Design review of a nanobody against a Paenibacillus cupin domain protein

Target, a cupin domain-containing protein from Paenibacillus (possibly a single domain of it): MSNASLSNNIGIWELVEPGVRRKVFEPGRAMMMMEVHFEAGSQSSEHSLPYEQMSYCMKGRFEVVIGGQVHQLSAGKALVIPAGVPHSARALAPGILLDSFTPAR

Starting nanobody (VHH): DVQLQESGGGLVQAGGSLRLSCAASGSIFSTITVGWWRQAPGKEREFVARISGSGSIRLADSVKGRFTISIDSAENTLALQMNRLKPEDTAVYYCFARDLGTYWGQGTQVTVSS

Here is the predicted structure of the unmutated complex.
Amino acid sequence: MSNASLSNNIGIWELVEPGVRRKVFEPGRAMMMMEVHFEAGSQSSEHSLPYEQMSYCMKGRFEVVIGGQVHQLSAGKALVIPAGVPHSARALAPGILLDSFTPAR
Amino acid sequence: DVQLQESGGGLVQAGGSLRLSCAASGSIFSTITVGWWRQAPGKEREFVARISGSGSIRLADSVKGRFTISIDSAENTLALQMNRLKPEDTAVYYCFARDLGTYWGQGTQVTVSS
């Protein structure tokens, strides 16, 4: 049986899209957090996850589409993405998002 | 946990075709990002293709026009159709699924001889 190998990426940088890397921190009982680094012009794919997410912009500027609505997100600001709502982010400059999720996996 | 099982790798002459398949436990292919990465000897893993949870497709520039990624909903499998293969496509191909964590298959070897 070729089992899926869940790579233990806790605390390790992982390339997840061209120009996008993430580091997942040790999950708590109820929450998870990850740091995501974007090259300028890179973007995440659109997701619809069963988790509430808060994205905090540590650096740069982002266009974040949430439920079809475009939001700007700049350093020092945060957005809440409700569970189940499609969203994506595009970096307008080299940027860093800190993403928190509940519930944890 | 998600379990991923790859098949379809092998040895093929340049210009040939192969079709890779990835079966998953459960119906994950319609809800989270799934796709393929590859790793040639001595190189870092390289993005090949993915389908997002919303259905959007992205292909690496090096494979556009030659590779097609799809989900077969009837068989609950992710597929990578690889046409006009080149020796540069020689690598271990990994199926992946990603939500808050990343699940990887064990990999399947594709070898393209000149």

Residues are numbered sequentially along each chain, not by an antibody scheme. All structures and binding changes here are computed, and none is confirmed by measurement.

The site spans the target's N-terminal loop, the E14 to E17 strand with P18 and nearby R22, the S45 to L49 loop, and a largely hydrophobic patch around M32, Y51 and F101. Initially, binder framework residues W37 and F47 cover target L15, V16 and P18. CDR2 forms salt bridges with target E17 and a hydrogen bond with E46, while CDR3 runs past target R22 and places its L100 against the patch. Each variant is compared with the parent sequence, the best design up to that point.

Variant 1. The substitutions are S to R at position 52 and G to L at position 53, in CDR2. Both original residues only graze target E46, and the serine also brushes S45. The variant is predicted to bind more weakly and is dropped. It cannot be placed on the target with confidence. Large side chains may crowd this loop, although the pair does not show which is responsible.

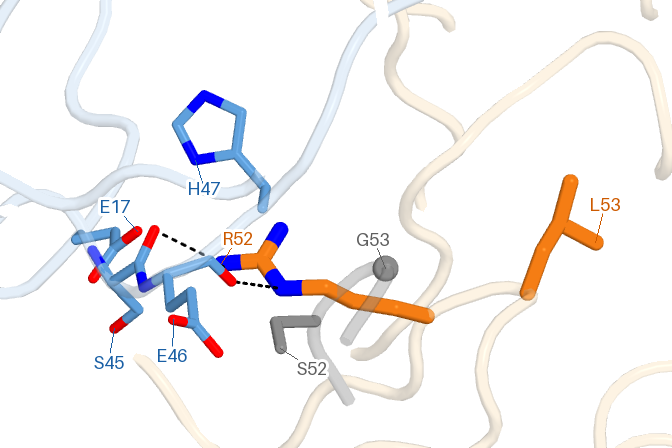
Substitutions S52R and G53L near target E17, S45, E46 and H47, with old side chains in gray, new ones in orange and target residues in blue, as in all the close-ups. Throughout, dashed lines are the polar contacts of just the one model drawn; some don't hold up in repeat predictions, and the text doesn't count them.

Variant 2. This combines G to N at position 53, L to F at position 100 and G to S at position 101. The leucine lies against target M32, Y51, F101 and R105, while the glycines make little contact. Predicted binding is improved, and all three substitutions enter the parent sequence. Binder N53 hydrogen-bonds to the target S48 backbone. F100 additionally reaches target M34 and gains a backbone hydrogen bond to N9, while S101 remains peripheral. A new polar anchor and fuller coverage of the patch are both plausible causes.

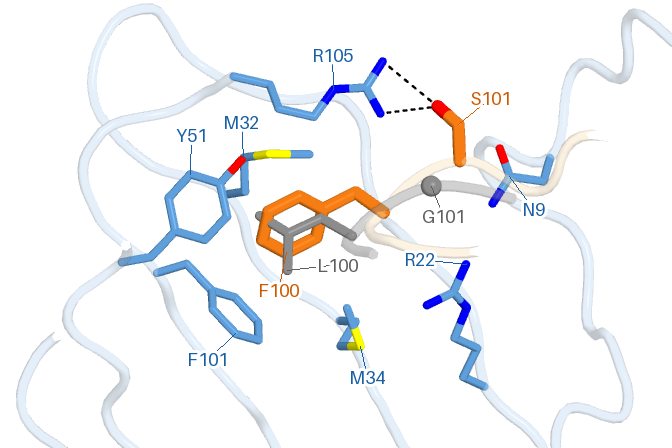
L100F and G101S with target N9, R22, M32, M34, Y51, F101 and R105.

Variant 3. T to W at position 33 accompanies F to V at position 100. The CDR1 threonine skims target S45 and H47, and the phenylalanine occupies the hydrophobic patch. The pair is predicted to destabilize the complex severely and is discarded. No reliable binding mode emerges. Valine may be too short for the patch, tryptophan may be too large beside the loop, or both.

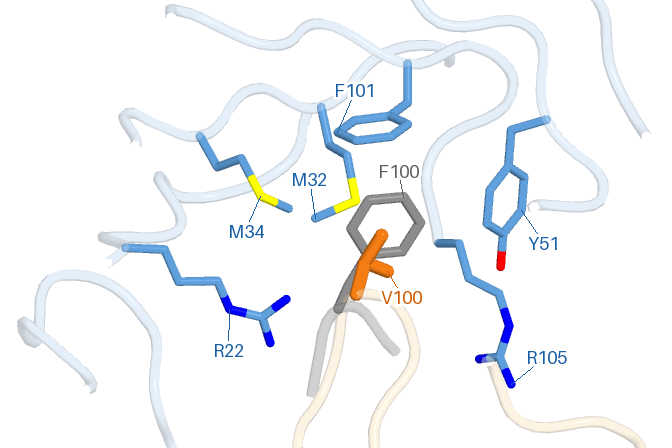
F100V with target R22, M32, M34, Y51, F101 and R105.

Variant 4. The substitution is R to D at position 50, where the arginine forms a salt bridge with target E17 and a hydrogen bond with S45. Predicted binding is sharply reduced, so the arginine stays. The model finds no convincing placement. Aspartate would put a negative charge beside E17, probably turning attraction into repulsion.

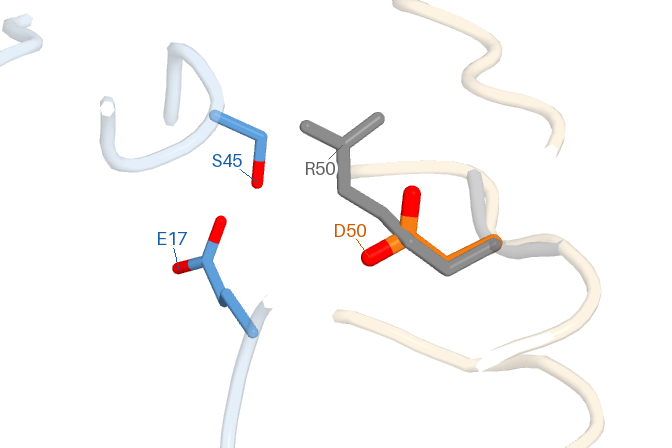
R50D with target E17 and S45.

Variant 5. S to I at position 56 replaces a serine at the fringe of target E46. The predicted effect is negative, and the serine is retained. Isoleucine does rest against E46, but a hydrocarbon side chain may be a poor neighbor for a carboxylate that needs water or polar partners.

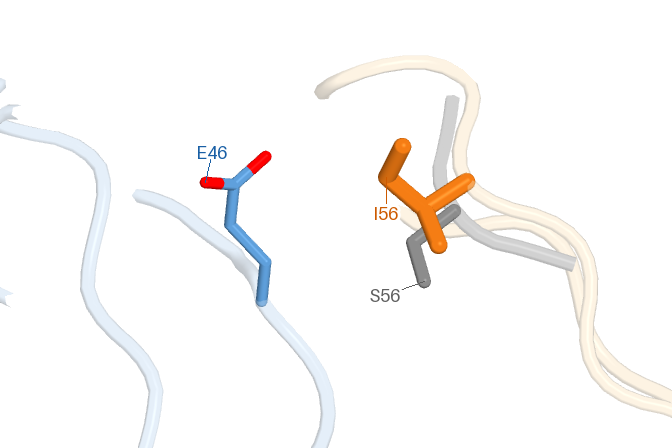
S56I with target E46.

Variant 6. S to T at position 54 is paired with R to M at position 98. The serine contacts target E46. The arginine lies against target V16 and R22, hydrogen-bonds to the V16 backbone and forms a salt bridge with E17. This variant is predicted to bind more tightly and becomes the parent sequence. T54 hydrogen-bonds to both the backbone and side chain of target E46 and reaches H47 and P86. M98 gives up the polar bonds but still covers V16 and R22, without putting a positive charge next to R22. Either substitution could account for the gain.

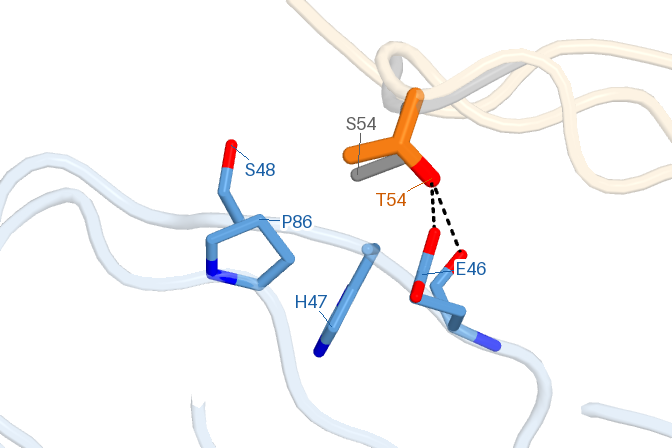
S54T with target E46, H47, S48 and P86.

Variant 7. I to M at position 32 alters a CDR1 residue with no persistent target contact. The substitution is predicted to stabilize the complex and is carried forward. Methionine makes no steady contact either, so the interface offers no explanation. An indirect effect on the binder's loops is possible.

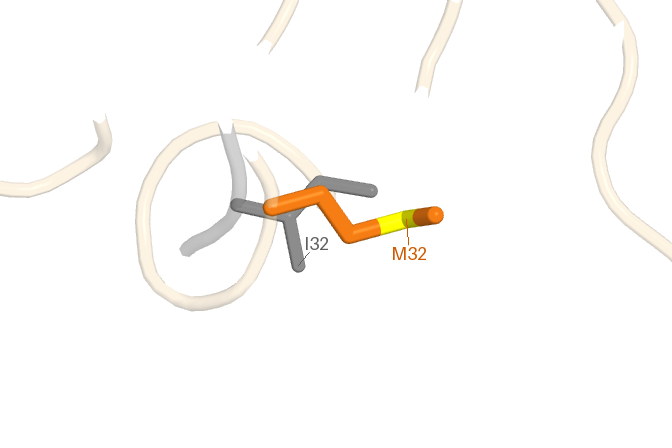
I32M, with no target residue close enough to draw.

Variant 8. The substitutions are S to N at position 56, R to W at position 58 and D to S at position 99. The serine touches target E46, the arginine binds E17 and the Q43 backbone, and the aspartate forms a salt bridge with R105. The predicted effect is strongly negative, and none is kept. N56 still touches E46, W58 lies against target P18 and Q43, and S99 retains the backbone hydrogen bond to R22. Both salt bridges disappear, however, as does a hydrogen bond from binder N53 to target S48. These polar losses probably outweigh the added nonpolar contact.

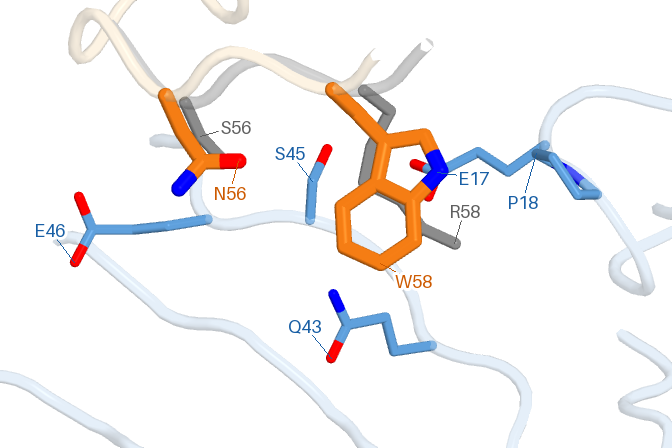
R58W and S56N with target E17, P18, Q43, S45 and E46.

Variant 9. R to H at position 50 replaces an arginine that now hydrogen-bonds to the target V16 backbone as well as pairing with E17. Predicted binding is improved, and histidine joins the parent sequence. H50 sits against E17 and hydrogen-bonds to target S45, while binder W37 gains contact with V16. A salt bridge from this position thus appears dispensable, perhaps because binder R58 already supplies one. The compact, polar ring may fit better without the repulsion suspected for aspartate.

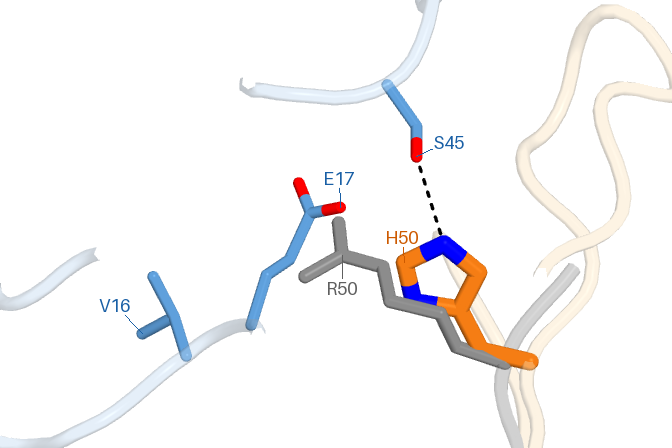
R50H with target V16, E17 and S45.

Variant 10. The substitution is S to N at position 52. In the current parent sequence, this serine hydrogen-bonds to the target E46 backbone and contacts H47. The variant is predicted to bind much more weakly and is set aside. Asparagine keeps the hydrogen bond but loses H47. Binder H50 also loses its bond to target S45, and T54 loses its E46 backbone bond and P86 contact. Even a modestly larger side chain seems to displace the surrounding loop.

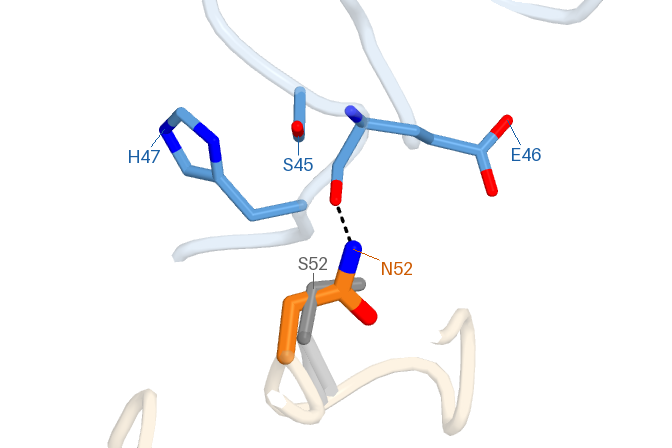
S52N with target S45, E46 and H47.

Variant 11. N to L at position 53 comes with S to K at position 56. The asparagine hydrogen-bonds to the backbone and side chain of target S48, and the serine rests against E46. Predicted binding falls steeply, leaving the parent sequence in place. K56 gains a salt bridge with E46, but L53 only skims the loop, and binder S52 and T54 both lose their bonds to the E46 backbone. The new charge pair apparently cannot replace that network, though either substitution might have disturbed it.

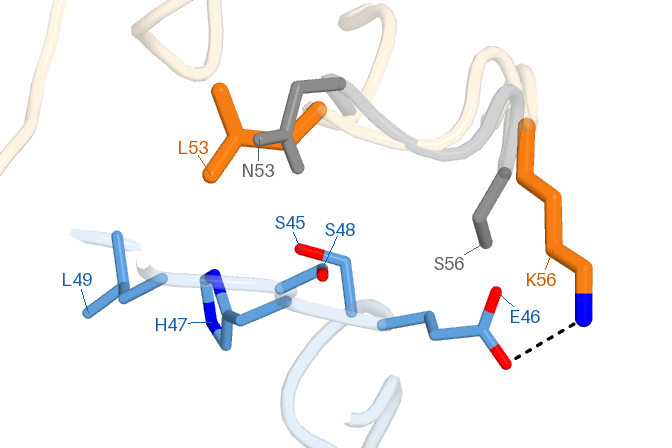
N53L and S56K with target S45, E46, H47, S48 and L49.

Variant 12. R to Y at position 58 replaces the arginine that pairs with target E17 and hydrogen-bonds to the Q43 backbone. The substitution is predicted to destabilize the complex and is not adopted. Tyrosine lies against target E17 and P18 but makes neither polar interaction. Together with the tryptophan in variant 8, this suggests that aromatic contact is a poor exchange for arginine's charge and hydrogen bonding.

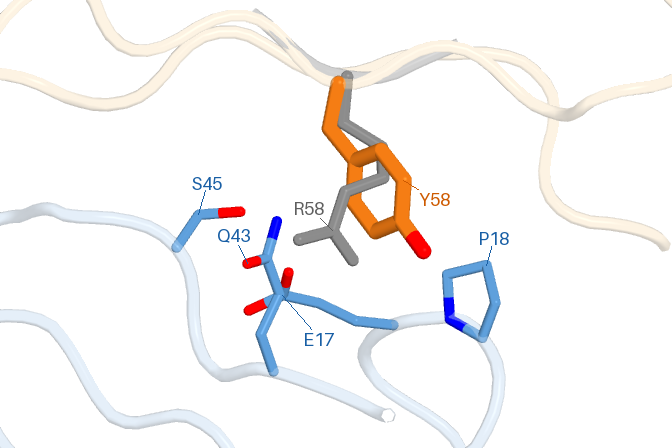
R58Y with target E17, P18, Q43 and S45.

Variant 13. Y to F at position 103 removes the hydroxyl from a ring that contacts target L6. Predicted binding is essentially unchanged, and tyrosine remains. Phenylalanine makes the same contact, so the hydroxyl probably contributes little.

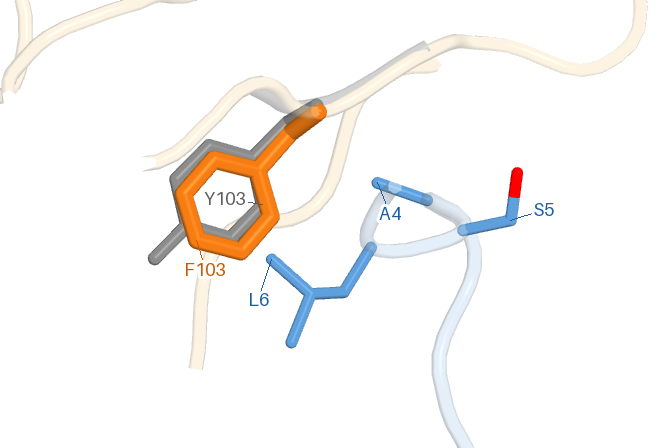
Y103F with target A4, S5 and L6.

Variant 14. This combines H to T at position 50, S to T at position 56 and F to L at position 100. The histidine contacts target E17 and S45, the serine touches E46, and the phenylalanine covers the hydrophobic patch. The predicted effect is about neutral, so the parent sequence stands. T50 has no lasting target contact, T56 only grazes E46, and L100 loses target M34 and N9 while touching R105. Binder R58 picks up a hydrogen bond to S45, and T102 gains contact with E14. Such compensation may mask individual costs, but H50 and F100 do not appear indispensable.

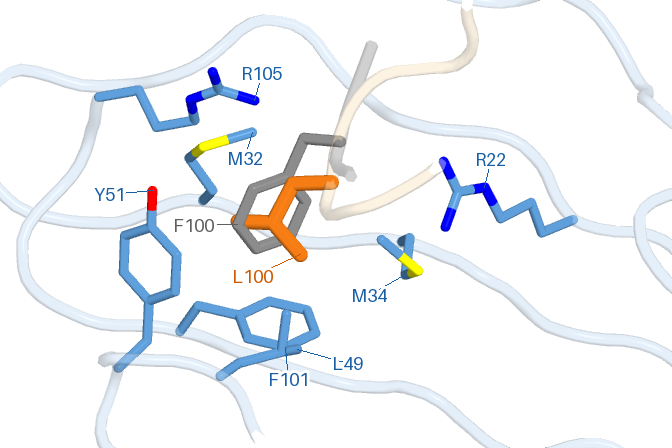
F100L with target R22, M32, M34, L49, Y51, F101 and R105.

Variant 15. The substitution is T to K at position 54. The threonine hydrogen-bonds to the backbone and side chain of target E46 and nestles against H47, S48 and P86. Predicted binding is reduced, and threonine is kept. Lysine preserves contact with H47, S48 and P86 but forms no bond with E46 despite its opposite charge. A short, well-placed hydroxyl seems more useful here than a distant amine.

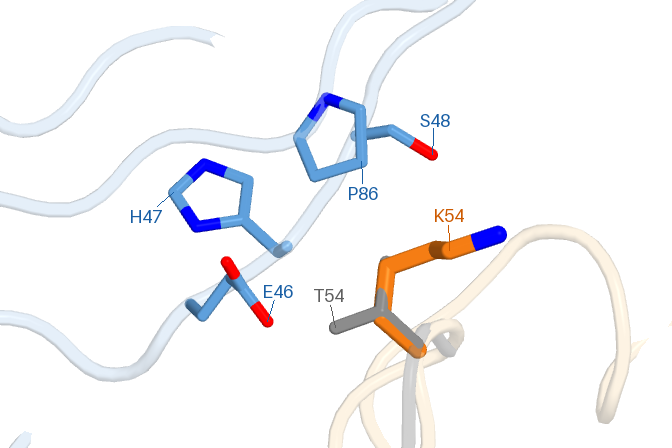
T54K with target E46, H47, S48 and P86.

Variant 16. T to L at position 54 puts a hydrocarbon in place of the same threonine, with its hydrogen bonds to target E46. This variant is predicted to bind more weakly and is rejected. Leucine touches the same target residues but makes no hydrogen bonds, and binder S52 loses contact with target H47. As with lysine, the missing hydroxyl is the likely cost.

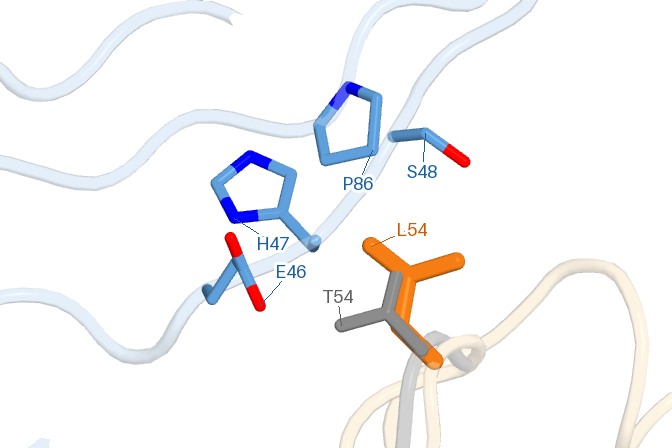
T54L with target E46, H47, S48 and P86.

Variant 17. T to D at position 102 changes a CDR3 residue that hydrogen-bonds to target E14 and pairs backbone to backbone with S7. Predicted binding stays about level, and the substitution is not carried forward. Aspartate keeps the backbone pairing, touches target N9 and forms a salt bridge with R22, but it also sits near the negative E14. Attraction and repulsion may roughly cancel.

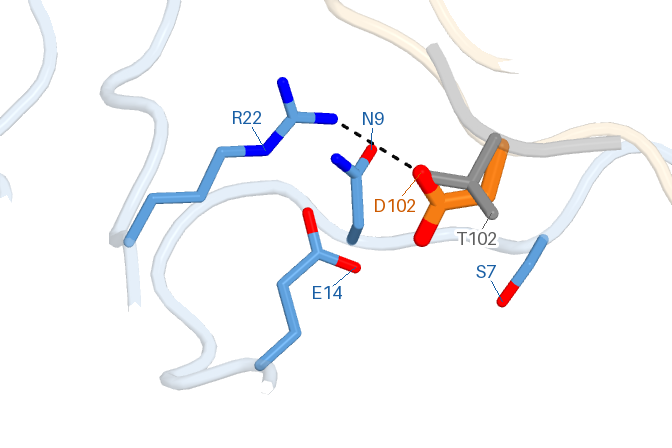
T102D with target S7, N9, E14 and R22.

Variant 18. The substitutions are S to D at position 56, D to S at position 99 and T to L at position 102. The original residues respectively touch target E46, bond through the backbone to R22, and bond to S7 and E14. The combination is predicted to destabilize the complex greatly and is abandoned. Its position on the target is too uncertain to assign contacts. An acid beside E46 and a leucine beside E14 are plausible liabilities. S99 also appears in variant 8 but is never tested alone.

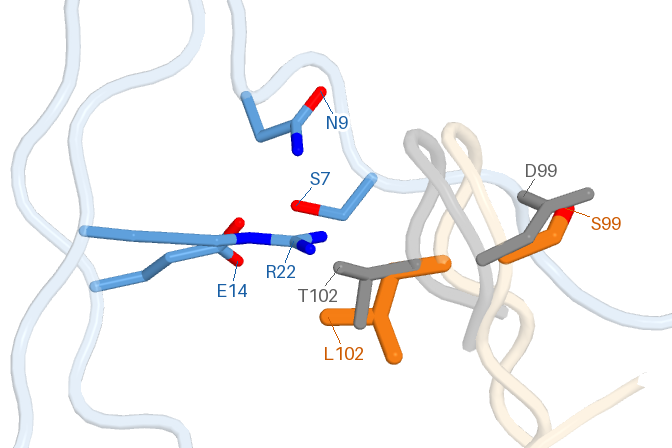
T102L and D99S, overlaid on the parent sequence's pose, with target S7, N9, E14 and R22.

Variant 19. S to A at position 52 removes the hydroxyl from the serine that bonds to the target E46 backbone and touches H47. The predicted effect is negative, so serine stays. Alanine keeps the H47 contact but loses the hydrogen bond, and binder H50, T54 and S56 each lose an interaction with target S45 or E46. With the asparagine result, this suggests that the position needs both small size and a hydroxyl.

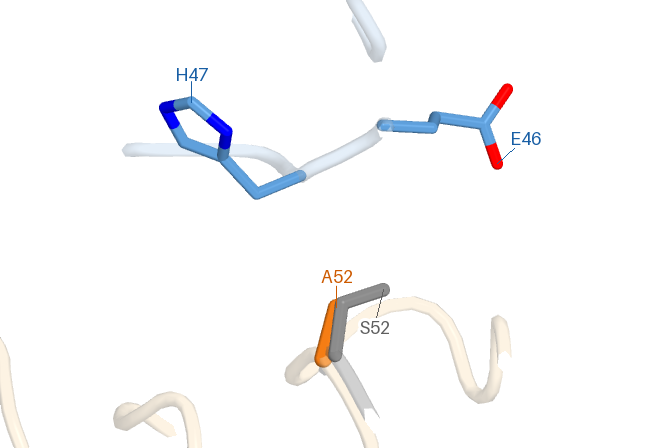
S52A with target E46 and H47.

The best design overall is variant 9, which carries I32M, R50H, G53N, S54T, R98M, L100F and G101S. It is predicted to bind much more tightly than the starting nanobody, and its modelled interface is confident.

Final sequence: DVQLQESGGGLVQAGGSLRLSCAASGSIFSTMTVGWWRQAPGKEREFVAHISNTGSIRLADSVKGRFTISIDSAENTLALQMNRLKPEDTAVYYCFAMDFSTYWGQGTQVTVSS

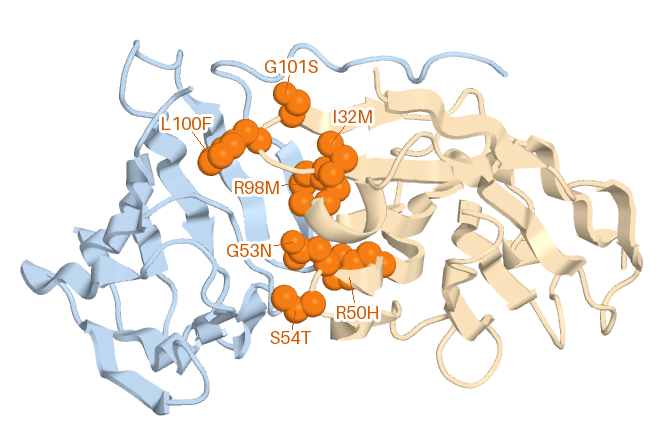
The final complex, with the target in pale blue, the binder in pale orange and side chains that differ from the start as orange spheres.

Against this target, the predictions favor a compact, polar CDR2 that hydrogen-bonds along the target's S45 to S48 loop. The clearest preferences are serine at binder position 52, threonine at 54 and arginine at 58, the last pairing with target E17. Asparagine at 53 bonds to target S48, though it is tested only in combinations. Histidine is favored over arginine at 50, and a small polar residue suits 56.

In CDR3, the predictions favor a sizeable hydrophobic side chain, phenylalanine or possibly leucine, at position 100 against target M32, Y51 and F101. Uncharged methionine at 98 fits beside target V16 and R22, position 102 accepts threonine or aspartate, and either tyrosine or phenylalanine serves at 103. The final model also relies on backbone bonds from binder positions 99 to 104 to target R22 and the N-terminal loop, and on framework W37 and F47, which are never varied. Methionine at binder position 32 is favored for reasons the contacts leave open.

The predictions argue against an acid at position 50, added bulk at 52, loss of the hydroxyl at 52 or 54, isoleucine at 56 and aromatic rings at 58. New contacts or charges tend not to pay when they come at the expense of the CDR2 hydrogen-bond network.